Nanobody swaps against a Lachnospiraceae Hpt domain-containing protein

The starting design was a 119-residue nanobody that could not be placed reliably on its target, an Hpt domain-containing protein from Lachnospiraceae. All structures and binding effects here were computed, not measured.

Target sequence: MTLQELYEKLGGNYEGILERFGKEERIQRFVLLFLKDDSYDLFLGEFEKQNISEAFRAIHTLKGVCMNLGFEALFAPVNEITEALRREDLQKGEEWKESLVSEYKRHIELIRKYERECHGC

Starting nanobody: QVQLVESGGGLVQAGGSLRLSCAASGSISDITEYGWYRQAPGKQRELVAAIMSPSMVLYADSVKGRFTISRDNAKNTVYLQMNSLKPGDTAVYYCNLDASEDREAREYWGQGTQVTVSS

Here is the predicted structure of the unmutated complex.
Amino acid sequence: MTLQELYEKLGGNYEGILERFGKEERIQRFVLLFLKDDSYDLFLGEFEKQNISEAFRAIHTLKGVCMNLGFEALFAPVNEITEALRREDLQKGEEWKESLVSEYKRHIELIRKYERECHGC
Amino acid sequence: QVQLVESGGGLVQAGGSLRLSCAASGSISDITEYGWYRQAPGKQRELVAAIMSPSMVLYADSVKGRFTISRDNAKNTVYLQMNSLKPGDTAVYYCNLDASEDREAREYWGQGTQVTVSS
């Protein structure tokens, strides 16, 4: 699977990201580093404890990562939760949690598949 | 309005160190990435370092092991510690940041700070 094919399956913005980073190798390095980012797990843990301040910091970090990597499909539920928690609206945040979990899992599974097929990563 | 204020540039002998700072001020929604770029006379602007999160940091190969990027989210400030400077590091260094606004990335640039490394 190529990096462009990965982005097509993710529903991401490959052309915009290539324009931003200029080199496919650099994009690839950041995409693979995403597998090690802790912000999703931190968000879920703090959100389940209803710790709004820490949950917001975590989801806000994840939003920035999604934006910079062009993960538009994951960005959607991430952004909705970010804005809900900015307003301290736990109920609205909860409404988007299932969508976030589904999209995040899908992204991780596809990126791990890409990593296994990318013999020089 | 977002303003980037760079500082820390100057003239230094080869083998010396400099620390660049870039403070972002104004109304910023969500800062998603900081970066340092440089442009030597007659050359294209190149990425030096970028940071999205504590675990997502990139360096240009030419500076890896010598330069360290870091950020202070409480101060909306990014730093570039430059050690073991070489004449080839002479350039104008630009601070860059990306921020989120209504699901669109917005990119901001500083005015640049000169770094000159004498042999």

Numbering runs sequentially along each chain, not by an antibody scheme, and residues are the binder's unless marked as the target's. Each candidate was built on, and compared with, the best design so far, called the template.

The first candidate carried M52->V and L58->V in CDR2, where neither old residue had assignable contacts. Predicted binding went down, and the starting design remained the template. The valine version also lacked a dependable pose, so contacts could not explain the drop.

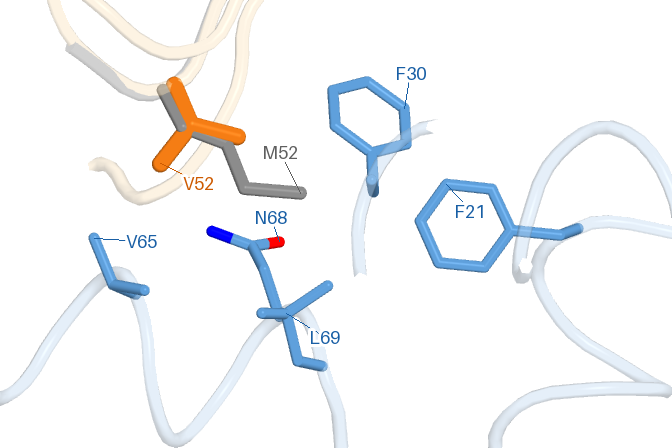
M52->V near target F30, V65 and N68, with the old side chain gray, the new one orange and target residues blue. Each close-up shows one of several predicted models, with close polar atoms joined by dashes; the text goes by what most predictions agree on, which may be fewer bonds.

Next came I31->M, P54->R, M56->L and D98->R, spread over all three CDRs, again with no known partners. This variant was predicted to perform better and became the template. A defined pose appeared. M31 rested on target M67 and made a backbone hydrogen bond to target N68, R54 formed a salt bridge with target D38, and L56 lay against target F30, L33, D37 and V65. R98 had a backbone hydrogen bond with target R20, though it sat near the likewise positive target R26. A charge pair beside a hydrophobic contact plausibly anchored CDR2, but no swap was isolated.

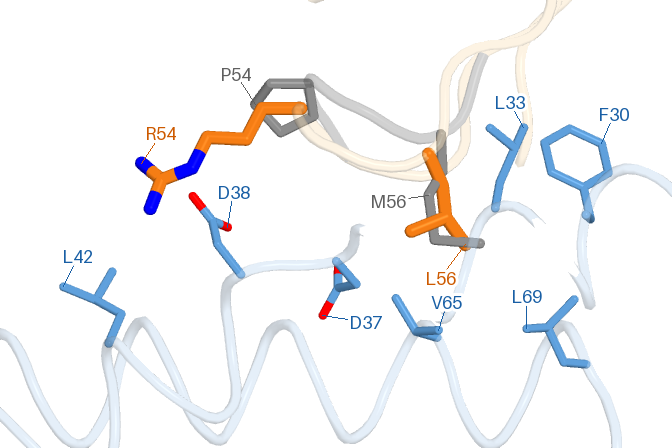
M56->L and P54->R beside target F30, L33, D37 and D38.

S53->N and S100->N replaced serines that hydrogen-bonded to target D37 and R20, respectively. Modelled binding deteriorated, and both were dropped. N53 kept its bond, while N100 traded target R20 for target M67 and N68, and L56 lost contact with target D37. Either loss may have mattered.

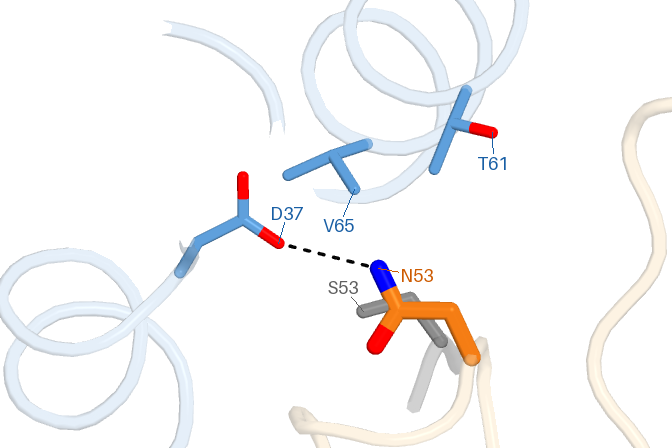
S53->N among target D37, T61 and V65.

T32->G altered a CDR1 residue with no steady partner, and S100->Y the CDR3 serine bonded to target R20. Predicted affinity went up, and both were kept. G32 only grazed target N68. Y100 retained the bond, lay against target R20 and M67, and hydrogen-bonded to the latter's backbone, while Y59 gained a backbone hydrogen bond to target R29. A ring with a polar group probably suited this spot by adding surface while still bonding, though glycine may have helped too.

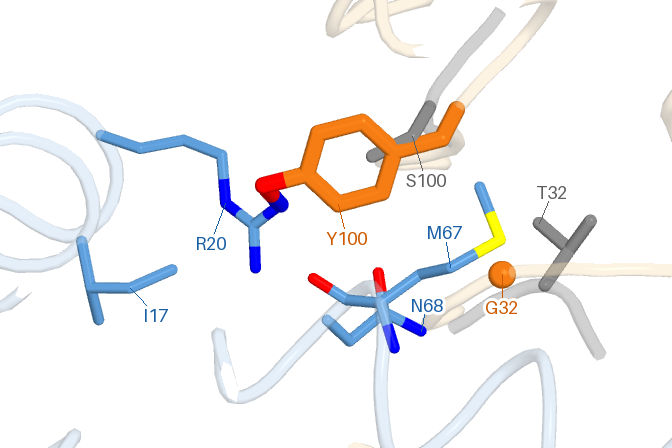
S100->Y and T32->G near target R20, M67 and N68, with the old binder laid onto the new pose.

S55->T, L56->F, V57->M and R98->Q came together. S55 had touched target D37 and hydrogen-bonded to target D38, L56 had covered the patch around target F30, V57 had brushed target L33, and R98 had sat near target R26. The prediction: a far worse binder, not kept. No reliable pose remained. A rigid phenyl ring may have crowded the patch, but the other swaps could not be excluded.

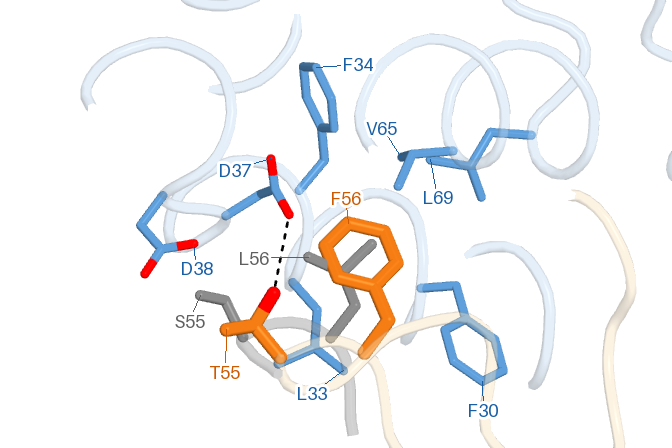
L56->F and S55->T near target F30, L33, D37 and D38.

I28->D and A99->S changed residues without steady contacts, while E33->L replaced a CDR1 glutamate that paired with target R26 and leaned on target F30. The computed consequence was improved binding, and all three entered the template. Binder L33 nestled against target F21 and F30, M52 gained target V65, and D28 and S99 stayed unengaged. Hydrophobic packing on the two rings apparently outweighed losing the salt bridge, some S55 contacts and the hydrogen bond from Y100 to target R20.

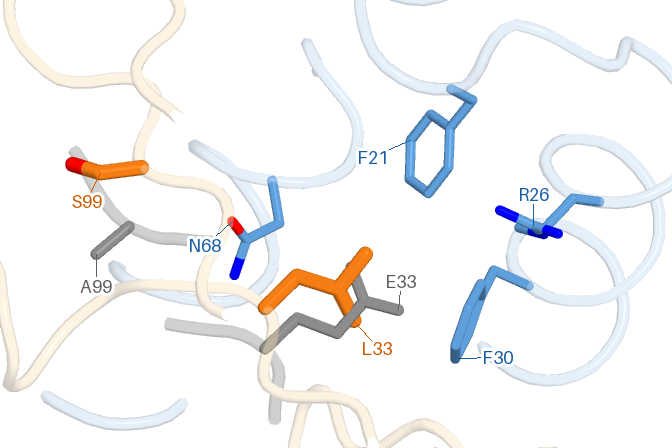
E33->L and A99->S with target F21, R26, F30 and N68.

V57->T changed a CDR2 valine that skimmed target F30 and L33, and R106->E a CDR3 arginine with no steady partner. Predicted binding went down, so the template stood. T57 grazed only target L33, and E106 found no partner. R98 moved clear of target R26, but R103 lost a salt bridge to target E72, suggesting an indirect cost in CDR3.

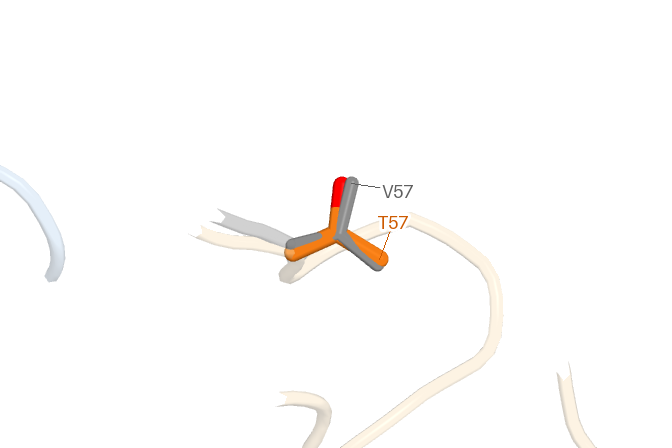
V57->T, with no target residue near enough to draw.

L33->I, R54->L and L56->P changed the leucine on target F21 and F30, the arginine paired with target D38, and the leucine on target F30, L33 and D37. The variant was predicted to perform far worse than the template and was discarded. It could not be placed with confidence. The lost charge, proline's backbone constraint and isoleucine's different branching were all possible causes.

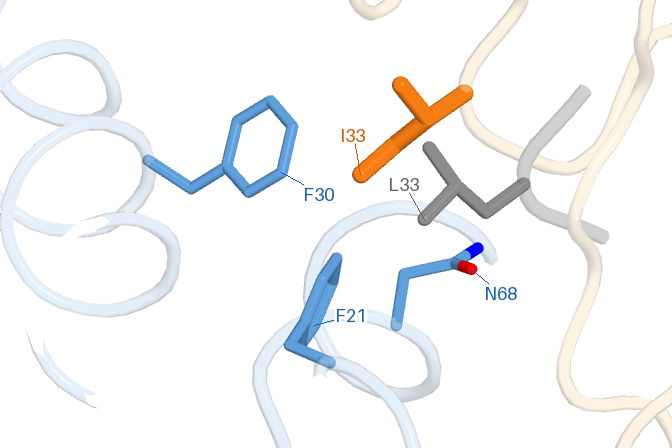
L33->I beside target F21, F30 and N68.

S53->Y and R54->S replaced a CDR2 serine lightly touching target D37, T61 and V65, and the partner of target D38. Computed binding deteriorated, and neither was kept. Y53 lay on target H60 and T61, hydrogen-bonding to the histidine, and binder L33 gained a backbone bond to target N68. S54 held nothing steadily, so the gains seemingly did not repay the lost salt bridge.

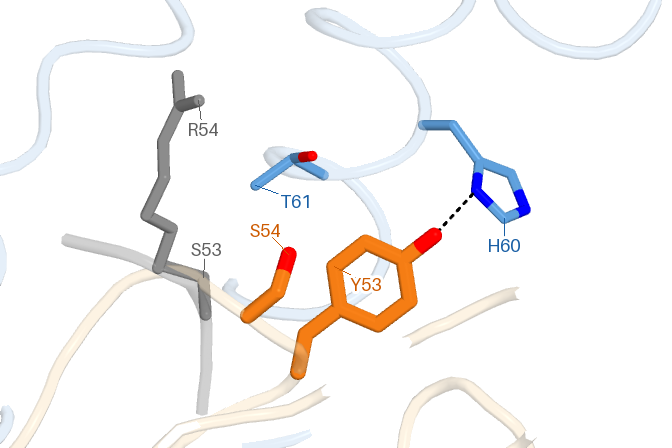
S53->Y and R54->S near target H60 and T61, with the old binder laid onto the new pose.

L58->S removed a CDR2 leucine spanning target R29, F30 and L33, and Y100->E the ring resting on target R20. Predicted affinity fell steeply, leaving the template unchanged. S58 still touched target R29 and F30, hydrogen-bonding to the arginine, but lost target L33. E100 lay on target M67 instead. Reduced nonpolar coverage at both positions was a likely cost.

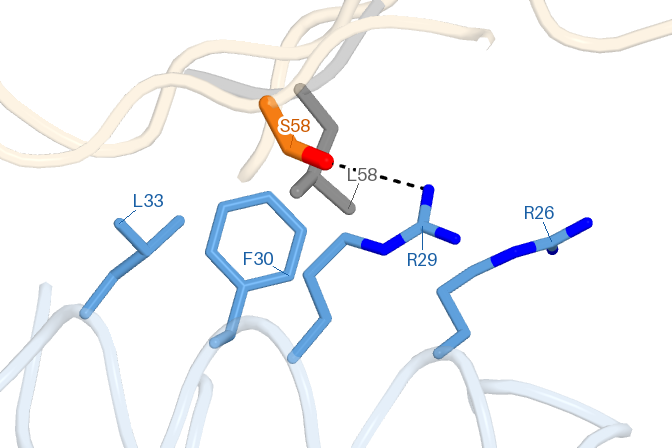
L58->S beside target R29, F30 and L33.

S53->G and S55->F replaced serines in light contact, the first with target D37, T61 and V65, the second with target K36, D37 and D38. The modelled result: a worse binder, set aside. G53 kept its faint contacts, F55 leaned on target D38, and L56 reached target F34. These contacts did not explain the decline, though a phenyl ring makes a poor neighbor for a carboxylate.

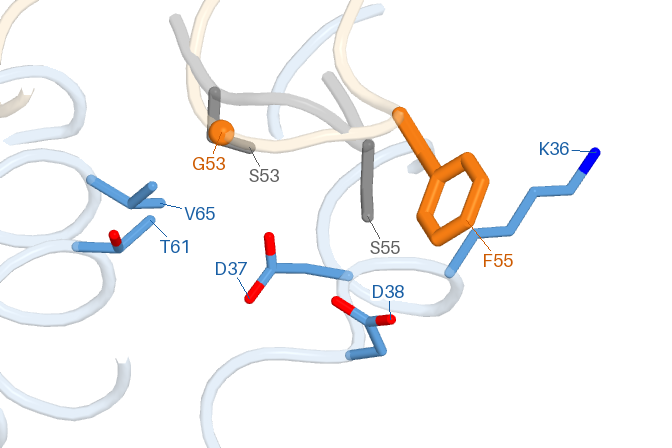
S55->F and S53->G near target K36, D37, D38 and T61.

Another candidate combined D30->P, Y59->H, Y100->E and R103->K. D30 and Y59 had grazed target H60 and R29, respectively, Y100 had rested on target R20, and R103 had paired with target E72. Together the swaps worsened predicted binding and were dropped. E100 formed a salt bridge with target R20 and touched target M67, and H59 still grazed target R29. However, P30 and K103 had no steady partners, M31 lost its backbone bond, and R98 approached the like charge of target R20. One new charge pair apparently could not offset all that.

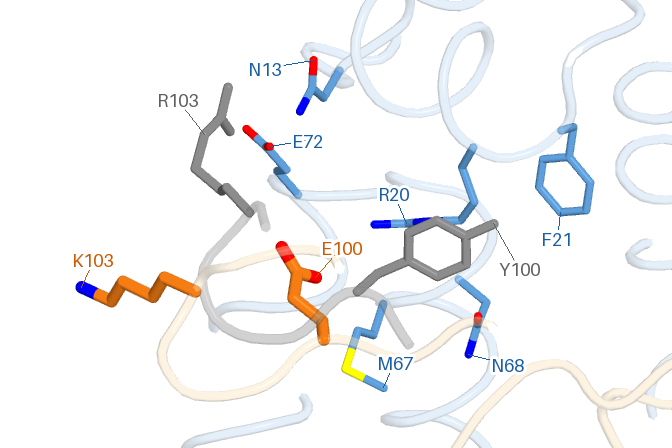
Y100->E and R103->K with target R20, M67 and E72.

G32->Q and S53->Y enlarged two small residues, one brushing target N68, the other target D37, T61 and V65. Predicted binding went down sharply, and the template stayed. Q32 gained nothing, Y53 pressed on target T61, and D30 met target H60. The R54 and R103 salt bridges and the M31 backbone bond vanished, and R54 ended up near the positive target R57. The added bulk probably displaced these anchors.

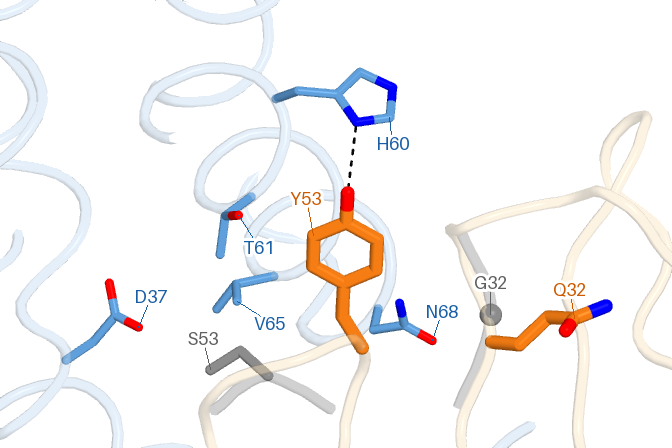
S53->Y and G32->Q near target D37, H60, T61 and N68.

S53->M, L56->Y and R98->P changed that same serine, the leucine on target F30, L33 and D37, and an arginine bonded to the backbone of target R20. This variant was expected to perform far worse than the template and was not kept. The pose shifted, with M53 on target T61 and P98 on target R20 and N68. Y56 bonded to the backbone of target K36 and D37 but left target F30, while M31 and M52 lost their holds on target N68. The larger side chains may not have fitted the earlier arrangement.

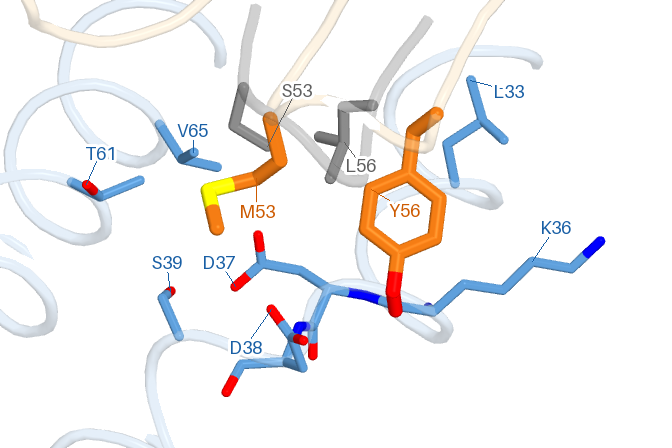
L56->Y and S53->M near target L33, K36, D37 and T61.

L56->R, Y59->I, Y100->L and R103->A altered residues that had, in order, covered the target F30 patch, grazed target R29, rested on target R20 and paired with target E72. Modelled binding deteriorated greatly, and the set was discarded. No trustworthy pose emerged. Placing a charge on a largely nonpolar patch while deleting a salt bridge was a plausible cause.

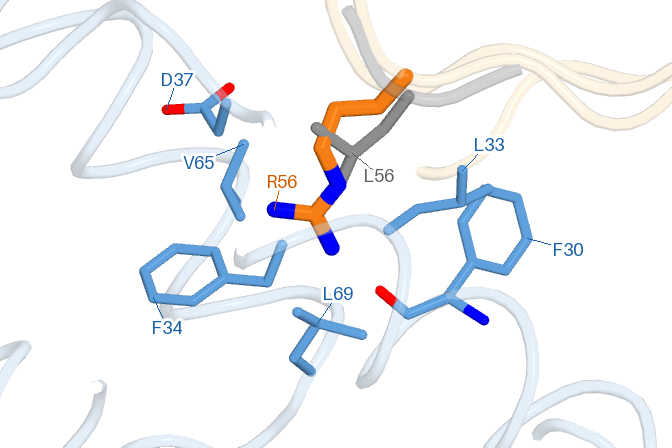
L56->R near target F30, L33 and V65, with the variant laid onto the earlier design's pose.

G32->Y, L56->Q, L58->V and Y59->K changed both leucines covering target F30 and L33, plus residues skimming target N68 and R29. Predicted affinity went far down, and the template held. Y32 still only brushed target N68, and K59 made a backbone bond to target R29. Q56 bonded to the backbone of target L33 but left target F30, V58 missed target L33, and binder L33 also lost target F30. The hydrophobic cluster seemed to have come apart.

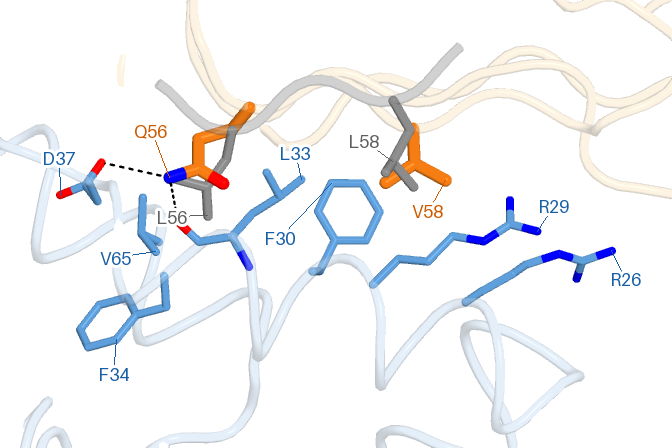
L56->Q and L58->V beside target R29, F30 and L33.

L56->M and Y100->H replaced the leucine on target F30, L33 and D37 and the tyrosine on target R20. The prediction: a better binder, with both swaps kept. M56, the starting residue restored, held those contacts and added target F34 and V65. H100 lay against target R20 and M67, hydrogen-bonding to the former and to the latter's backbone. A flexible nonpolar chain and a compact polar ring each appeared to fit more fully, though their contributions were not separated.

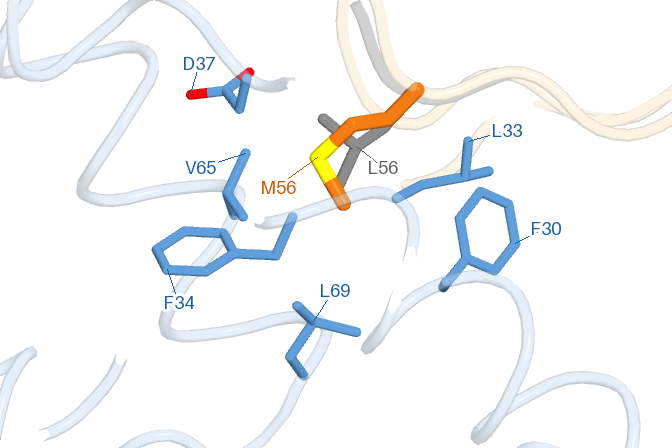
L56->M among target F30, L33, F34, D37 and V65.

That candidate was the best overall, with a confidently modelled interface and far better predicted binding than the start. It carried I28->D, I31->M, T32->G, E33->L, P54->R, D98->R, A99->S and S100->H.

Final sequence: QVQLVESGGGLVQAGGSLRLSCAASGSDSDMGLYGWYRQAPGKQRELVAAIMSRSMVLYADSVKGRFTISRDNAKNTVYLQMNSLKPGDTAVYYCNLRSHEDREAREYWGQGTQVTVSS

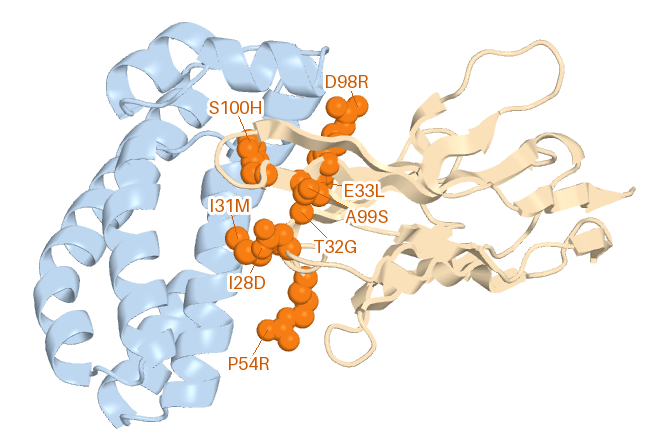
The whole final complex, target pale blue and binder pale orange, with side chains that differ from the start as orange spheres.

The predictions favored nonpolar cover for the helical surface around target F30, including target F21, L33, F34 and V65. Binder L33, A50, M52, M56 and L58 supplied it, with methionine or leucine suiting position 56. Around that core they favored R54 paired with target D38, small serines at 53 and 55 bonding to target D37 and the backbone of target K36, and a hydrogen-bonding ring at 100 against target R20 and M67. M31 lay on target H60 and K63, and backbone-mediated bonds tied M31, Y59 and R98 to target N68, R29 and R20, respectively.

The predictions disfavored designs with aromatic, polar, charged or proline residues at 56, shorter side chains at 58, bulk at 32 or 53, glutamate at 100, or loss of R54. Because swaps always came in groups, these preferences remained inferences, but new contacts generally failed to compensate for disturbing the hydrophobic core or its neighboring salt bridge.